# Reading a Mixed Surface: A Nanobody Against a Phage Gp37/Gp68 Family Protein

Some binding sites ask for one kind of chemistry. This one asks for several at once. Aromatic and aliphatic side chains lie close to a scatter of positive charges, and polar loops run along the edge. A binder must bury greasy surface without stranding its own charges, and must place polar groups where they find partners.

The target is a phage Gp37/Gp68 family protein from Alphaproteobacteria; the sequence shown may be one domain of it. The binder is a nanobody, a single antibody domain that makes contact mainly through three loops, CDR1 to CDR3. All the structures and binding outcomes described here are computed from predicted interfaces; none has been measured.

Target: MAENSSIQWTDHTFNPWIGCTKISPACDNCYAELYDNRFSKQSRWGSKAARTRTKNWGYPKKWNAIAQHLGVRNKVFCASLADVFDNHPSIDRSWREDLWSLIRQTEHLDWLLLTKRPQNITKFLPHDWSEGYKNVWLGTTVENQTEYDRRVPVLSDIPAEKRFLSMEPLIGPVTLSKPEKINWIIVGGESGSSFRPINPQWVRHIRNQCKTNNIHFFFKQWSGRNQRALKGLGRELDGLIYDERP

Starting nanobody: QVQLQESGGGLVQAGGSLRLSCAASGNLIIFILEGWYRQAPGKERELVASILLDDSTYYADSVKGRFTISRDNAKNTVYLQMNSLKPEDTAVYYCAAVRAVSRDSDLLDESIYEYWGQGTQVTVSS

Here is the predicted structure of the unmutated complex.
Amino acid sequence: MAENSSIQWTDHTFNPWIGCTKISPACDNCYAELYDNRFSKQSRWGSKAARTRTKNWGYPKKWNAIAQHLGVRNKVFCASLADVFDNHPSIDRSWREDLWSLIRQTEHLDWLLLTKRPQNITKFLPHDWSEGYKNVWLGTTVENQTEYDRRVPVLSDIPAEKRFLSMEPLIGPVTLSKPEKINWIIVGGESGSSFRPINPQWVRHIRNQCKTNNIHFFFKQWSGRNQRALKGLGRELDGLIYDERP
Amino acid sequence: QVQLQESGGGLVQAGGSLRLSCAASGNLIIFILEGWYRQAPGKERELVASILLDDSTYYADSVKGRFTISRDNAKNTVYLQMNSLKPEDTAVYYCAAVRAVSRDSDLLDESIYEYWGQGTQVTVSS
């Protein structure tokens, strides 16, 4: 039985550690500040905040065994609470080495590594990366045109099996220049009490460009105050559900 | 389907202890956040304690120092150890869990919880 997930475009989510640095407008309303104010009373976000390793590293092997038994491939999002290519000094080198080892041992899982720092990817890749691991897809966050123009050329120059863009939250219009190396785009609105409303025209513009460029298009959610409001809005765009996946 | 099953509730005298357990069906699920809520008659449901996937914890002020939340990942079970119980701790206790959140989710917002147990009664007599 597949996991029930609020992230509908993936089968599983794995966070090797918790914490990331705010480096773009997408982080202005992220849960990171709410988490720090309410959970630990210590900031885990920002250039100086320590990251903490999680306790759930045994689960991906279980997921892999099930996928292998069923003869399927499942997708693992990595990560919703962290950035694998974060260069913060509190990230122990062994944590990333352990992650690469886990990925190599889980051949029936496609690992979707999302980063806001594609410029850091090359220095943290394993020595045997070559043209990319067959079961690793590299992605970057693109909330607006500025970040598209900055991040996508860098991502496109790194060898990978597949490349994806997470436009979550989408907070401005994006025109896809030179998208030849991009396989998949996920779009979603912001959630939270201070959410910035997503404009449907931005979503339509991306959808239409995905069609033109043969890019898979996934529309996750509109924007809203909380999960209850988001569930009430549904996830149709012009009367259709867009859940394409490579 | 994922189900949460509470156990360990009951009647106890003031000053006593109980340990609540919340077992999740299956061994395939990572919850990023697990928590205990309680609801006394005539009151709103309130968060008592929660635990994040790096084992950091939150406690309501009314239970700090008396209650401890913990997790056994091998058993896919979350515990609430309740010590020095008081009559005002009398309530139905619910476990709740979240598999995944977007980066803009409020982790204290009750509405993010995807899974809820049916509840277990805790009654503390004076």

Residues are numbered sequentially along each chain, not by an antibody scheme.

In the starting model, CDR1 residues L28 and I30 lie against target W63, with K62, Y59 and N56 close by. In CDR2, L52 meets target I18 and Y35, while D54 forms a salt bridge with target R44. CDR3 reaches across the target's S5 to F14 loop, its Y31 to F39 helix and the region around R228. Each trial below changes the best design so far.

## Trial 1: I30R + D54N + S111Y

In silico, I30R + D54N + S111Y should lower affinity for the target, and by a large margin. The best design so far stays the starting one.

Before the change, binder I30 packs against target N56, Y59 and W63; D54 pairs with R44 and hydrogen-bonds to T52; S111 rests on R228. The variant's contacts are not reliably placed, so its new interactions cannot be read. One plausible factor is charge: asparagine cannot keep the salt bridge that aspartate makes with R44. The three mutations come together, so none can be singled out.

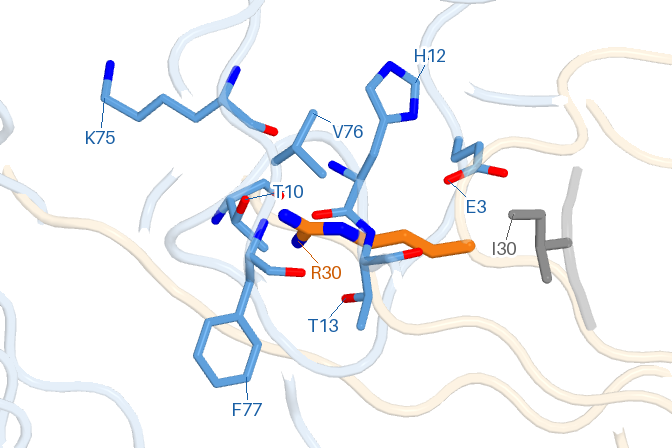
Close-up of I30R laid onto the earlier design's pose, with the old side chain gray, the new one orange and target residues, including H12, T13 and K75, blue. The close-ups each come from a single predicted structure, whose polar contacts are dashed; some don't hold up in repeat predictions, and the text doesn't count them.

## Trial 2: I30K + L52I + S111K

Probably, I30K + L52I + S111K leaves the binder gripping the target far less tightly. It is not carried forward.

Binder I30 and L52 both supply greasy contact, I30 to target N56, Y59 and W63, and L52 to I18 and Y35. S111 sits by R228. Again the model gives no trustworthy placement for the new side chains. A likely problem is that K111 brings a positive charge towards a target region that already holds R228 and K231. The trial cannot separate that from the effects of K30 or the reshaped I52.

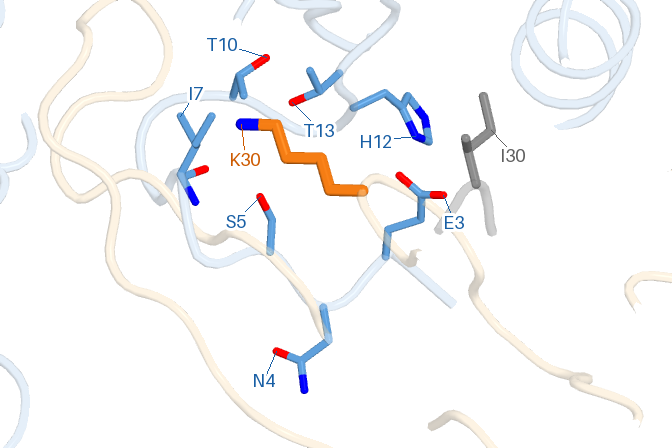
Close-up of I30K laid onto the earlier design's pose, near target residues including S5, I7, H12 and T13.

## Trial 3: R99Q

Binder with R99Q: a weaker predicted hit than the best design so far, which remains the starting nanobody.

This mutation stands alone, so the outcome belongs to position 99. The side chain of binder R99, in CDR3, hydrogen-bonds to the backbone of target D11. Glutamine is polar too, but it is shorter and carries no charge, and its contacts are not confidently modelled. The loss probably reflects that reduced reach and charge beside an acidic residue.

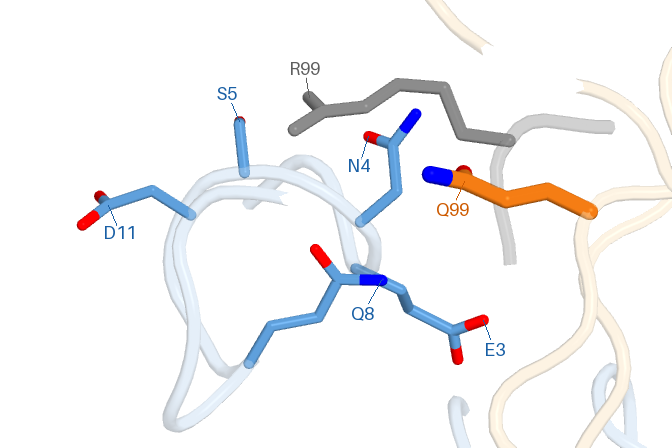
Close-up of R99Q, with target residues including S5, Q8 and D11.

## Trial 4: D106S + L108R

Adding D106S + L108R to the binder should make binding no different. The pair is not adopted.

Both positions are in CDR3. Binder D106 begins in a salt bridge with target R38, and L108 packs on F39. After the change, S106 has no lasting partner, while R108 forms a salt bridge with target E190, though it also comes near the like-charged R196. The binder shifts its pose, and N73, E110 and Y113 gain contacts. One reading is that one salt bridge is exchanged for another, with little net gain.

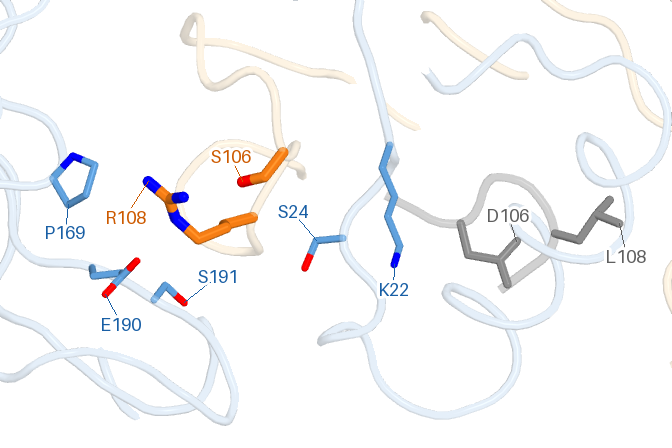
Close-up of L108R and D106S, the old binder laid onto the new pose, with target residues including E190 and S191.

## Trial 5: L28M + D54W

For the L28M + D54W variant, the predicted binding affinity declines sharply. The starting design is still the one to beat.

Binder L28 packs on target K62 and W63, and its backbone hydrogen-bonds to W63. D54 touches I18 and T52, and pairs with R44. The variant's own contacts are too uncertain to describe. Tryptophan is much bulkier than aspartate and has no negative charge to offer R44, which may account for part of the loss. Methionine is a milder replacement for leucine, but its share is unknown.

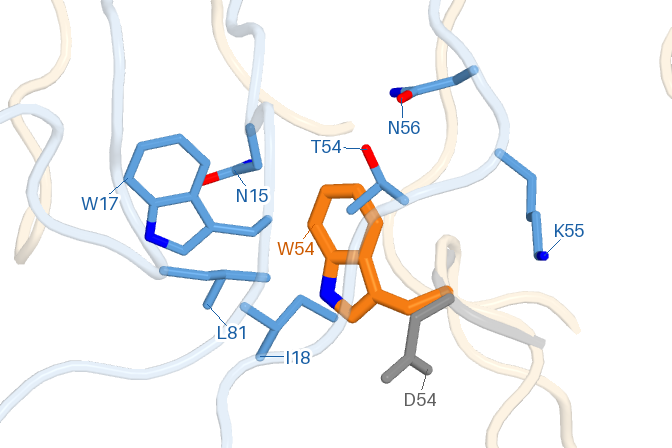
Close-up of D54W laid onto the earlier design's pose, near target residues including I18, T54 and K55.

## Trial 6: Y58F + R103A

Binding was evaluated computationally for Y58F + R103A, which helped predicted binding. Both mutations are carried forward.

Binder Y58, in CDR2, has no settled contact at first, and F58 only grazes target R38. The larger change is in CDR3. R103 hydrogen-bonds to the backbones of target A79 and A82, and shares a backbone-to-backbone bond with Y31, but its positive charge lies close to K116. A103 gives up those bonds and makes only light contact with C27 and N29. Relief from the repulsion with K116 may outweigh the loss. The pose also shifts, with A100 reaching T13 and the V101 backbone bonding to S80, so the gain cannot be assigned to either mutation.

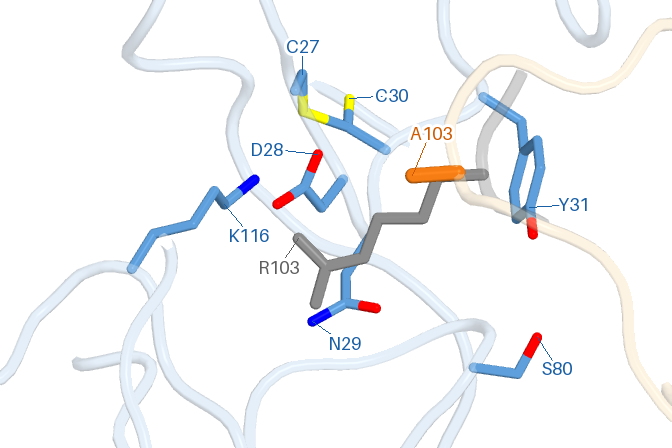
Close-up of R103A, with target residues including Y31, S80 and K116.

## Trial 7: D55W + V101T

In silico, D55W + V101T should lower affinity for the target. Neither mutation is kept.

In the best design so far, binder D55 forms a salt bridge with target K55, and the backbone of V101 hydrogen-bonds to S80. W55 still packs on K55 but cannot pair with its charge, and T101 has no stable contact in the shifted pose. Losing both interactions fits the weaker prediction, though the trial doesn't show which matters more.

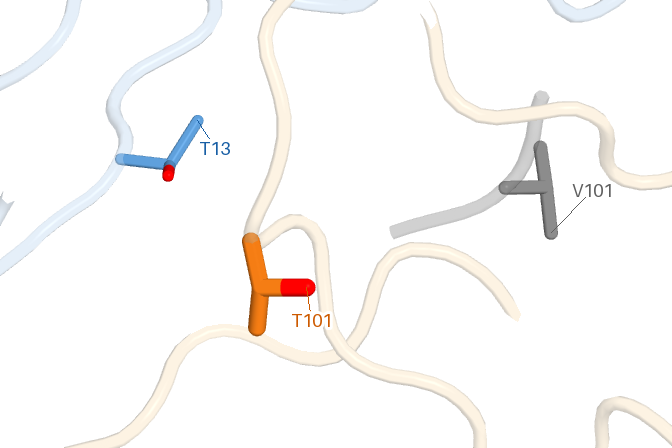
Close-up of V101T, the old binder laid onto the new pose, with target T13.

## Trial 8: I30L + S111G

Probably, I30L + S111G leaves the binder holding the target more tightly. Both mutations join the best design so far.

Binder L30 keeps the same partners as I30: target N56, Y59 and W63. G111 gives up contacts and side-chain hydrogen bonds at Q227 and R228, keeping only a light touch on Q227 and K231. Elsewhere, A103 gains a backbone-to-backbone bond with Y31, L107 packs on Y35 and D104 meets E190, while D55 loses its salt bridge with K55. The direct contacts don't explain the improvement, and the two mutations are not tested apart.

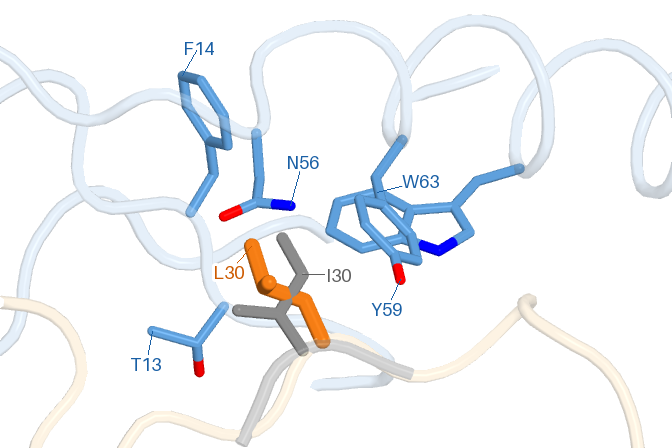
Close-up of I30L, with target residues including N56, Y59 and W63.

## Trial 9: D54T

Binder with D54T: a weaker predicted hit than the best design so far, so D54 stays.

Here position 54 is tested alone. Threonine keeps the contact with target I18 but loses aspartate's salt bridge with R44. Contacts from L53 to I18, D104 to S191 and L108 to R38 disappear as well. The simplest inference is that a neutral side chain cannot replace the negative charge facing R44.

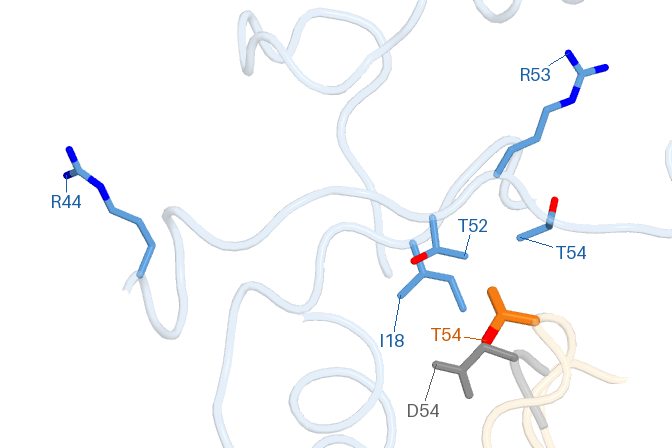
Close-up of D54T, with target residues including I18, R44 and T52.

## Trial 10: F58Q + L108F

Adding F58Q + L108F to the binder should make binding no tighter and no weaker. The design is left as it was.

Binder Q58 still packs on target F39, as F58 did. F108 widens the contact at its position from R38 alone to L34, Y35, R38 and F39, as might be expected of a larger aromatic ring. Yet the A103 backbone bond to Y31 and the D104 contact with S191 are lost. Gains and losses may roughly cancel.

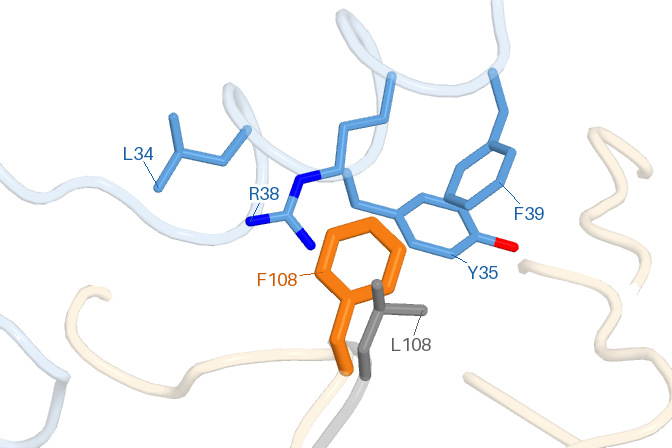
Close-up of L108F, with target residues L34, Y35, R38 and F39.

## Trial 11: D55V

For the D55V variant, the predicted binding affinity improves. V55 is carried forward.

This is a single mutation, in CDR2. In the best design so far, binder D55 has no settled partner. V55 packs on target I18 and T52, and neighbouring L52 gains contact with I18 and L81. There are costs: the R99 side chain loses its bond to the D11 backbone, and D104 leaves S191. A nonpolar side chain probably suits the surface beside I18 better than an unpaired charge.

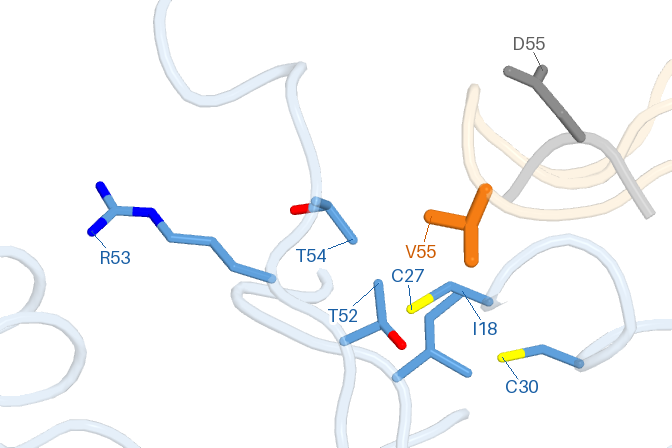
Close-up of D55V, with target residues including I18, T52 and T54.

## Trial 12: L52Q + L53M + F58Y

Binding was evaluated computationally for L52Q + L53M + F58Y, which hurt predicted binding. All three are set aside.

Binder L52 packs on target I18 and L81; Q52 keeps L81 and meets Y35, but loses I18. M53 trades I18 for N15 and T54. Y58, the starting residue at that position, gains contact with F39. The variant therefore makes new contacts yet scores as weaker. Placing polar glutamine where leucine met two aliphatic residues is a reasonable suspect, but the bundle doesn't prove it.

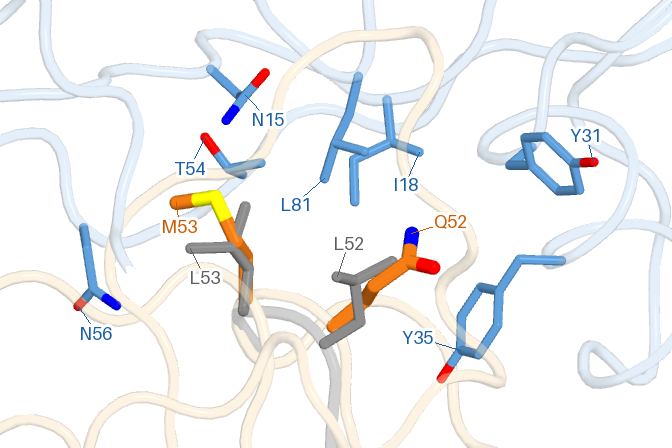
Close-up of L52Q and L53M, with target residues including I18, Y35, T54 and L81.

## Trial 13: A103V + L108F

In silico, A103V + L108F should not alter affinity for the target. Neither is adopted.

Binder A103 brushes target S80, whereas V103 forms a backbone-to-backbone hydrogen bond with it. F108 packs on Y35, just as L108 does. Against this, the G111 backbone loses its bond to K231. One backbone bond gained and another lost is consistent with an even result.

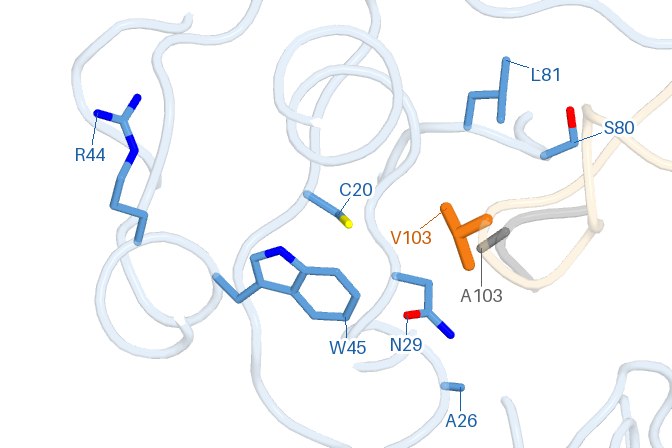
Close-up of A103V, with target residues including N29, S80 and L81.

## Trial 14: I32E + S105Q + G111S

Probably, I32E + S105Q + G111S leaves the binder holding the target more tightly. All three are carried forward, and S111 restores the starting residue.

Binder I32, in CDR1, packs on target L81; E32 instead hydrogen-bonds to T13 and N15. In CDR3, S105 has no steady partner, while Q105 bonds to Q227. S111 adds a side-chain bond to the R228 backbone and keeps its own backbone bond to K231. R99 also regains its bond to the D11 backbone. The likely theme is polar side chains finding polar partners, but the trial cannot rank the three.

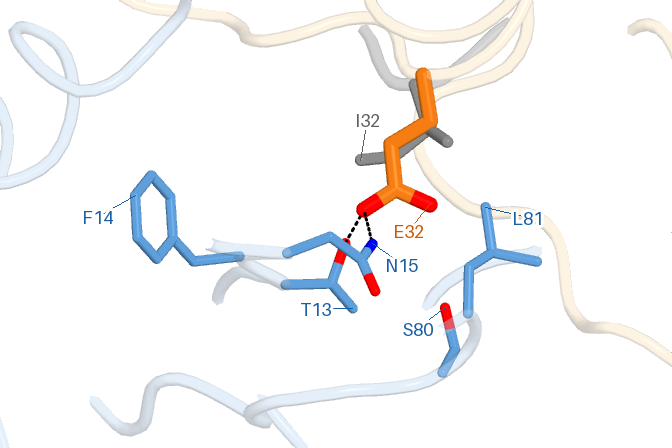
Close-up of I32E, with target residues including T13, N15 and L81.

## Trial 15: L28P + L30P + D104E

Binder with L28P + L30P + D104E: a weaker predicted hit than the best design so far, which is unchanged.

Binder L28 loses its packing on target K62 and I66 and its backbone bond to W63. P30 keeps Y59 but drops N56 and W63. E104 gains a salt bridge with K116 in place of the D104 backbone bond to S191. Proline is smaller and more rigid than leucine, which probably explains the thinner CDR1 contact. The effect of E104 remains unresolved.

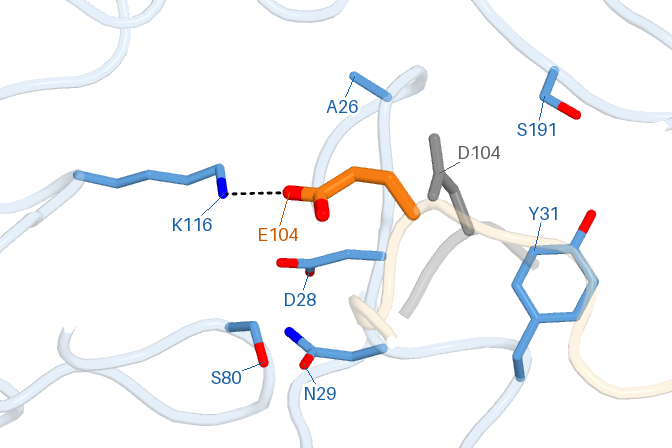
Close-up of D104E, with target residues including Y31, K116 and S191.

## The Resulting Design

The overall best is the design from trial 14. It differs from the start by I30L, I32E, D55V, Y58F, R103A and S105Q, and its predicted improvement over the start is large.

Best design: QVQLQESGGGLVQAGGSLRLSCAASGNLILFELEGWYRQAPGKERELVASILLDVSTFYADSVKGRFTISRDNAKNTVYLQMNSLKPEDTAVYYCAAVRAVSADQDLLDESIYEYWGQGTQVTVSS

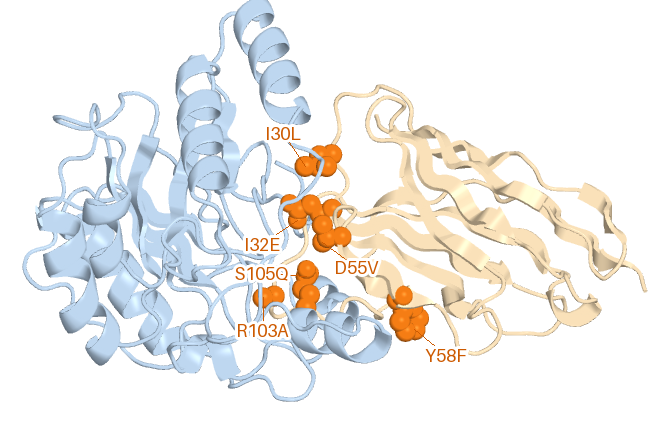
The whole complex, with the target pale blue, the binder pale orange and the side chains that differ from the start shown as orange spheres.

## What This Target Wants From a Binder

In CDR1, the predictions favor aliphatic side chains at 28 and 30, against target K62, I66, Y59 and W63. Leucine and isoleucine both serve at 30; arginine, lysine and proline appear only in weaker combinations. Glutamate at 32 can reach T13 and N15, though its benefit is not isolated.

In CDR2, keep leucine at 52, and probably at 53, near I18. Keep aspartate at 54: threonine alone weakens predicted binding, and asparagine and tryptophan appear only in much weaker bundles. The acid faces R44 at first and lies against K55 in the best design. At 55, valine helps on its own, while tryptophan falls in a losing pair. Position 58 is less clear, since phenylalanine, tyrosine and glutamine were all tested alongside other changes.

In CDR3, keep R99, whose long, charged side chain reaches the D11 backbone. A small residue at 103 avoids placing a positive charge near K116. Position 108 appears tolerant, as arginine and phenylalanine both come out even in combination. Near R228 and K231, serine or glycine at 111 accompanies gains, whereas tyrosine and lysine accompany large losses.

Above all, avoid positive charge beside the target's own lysines and arginines, polar replacements for leucines that pack on aliphatic surface, and the loss of acids that have basic partners.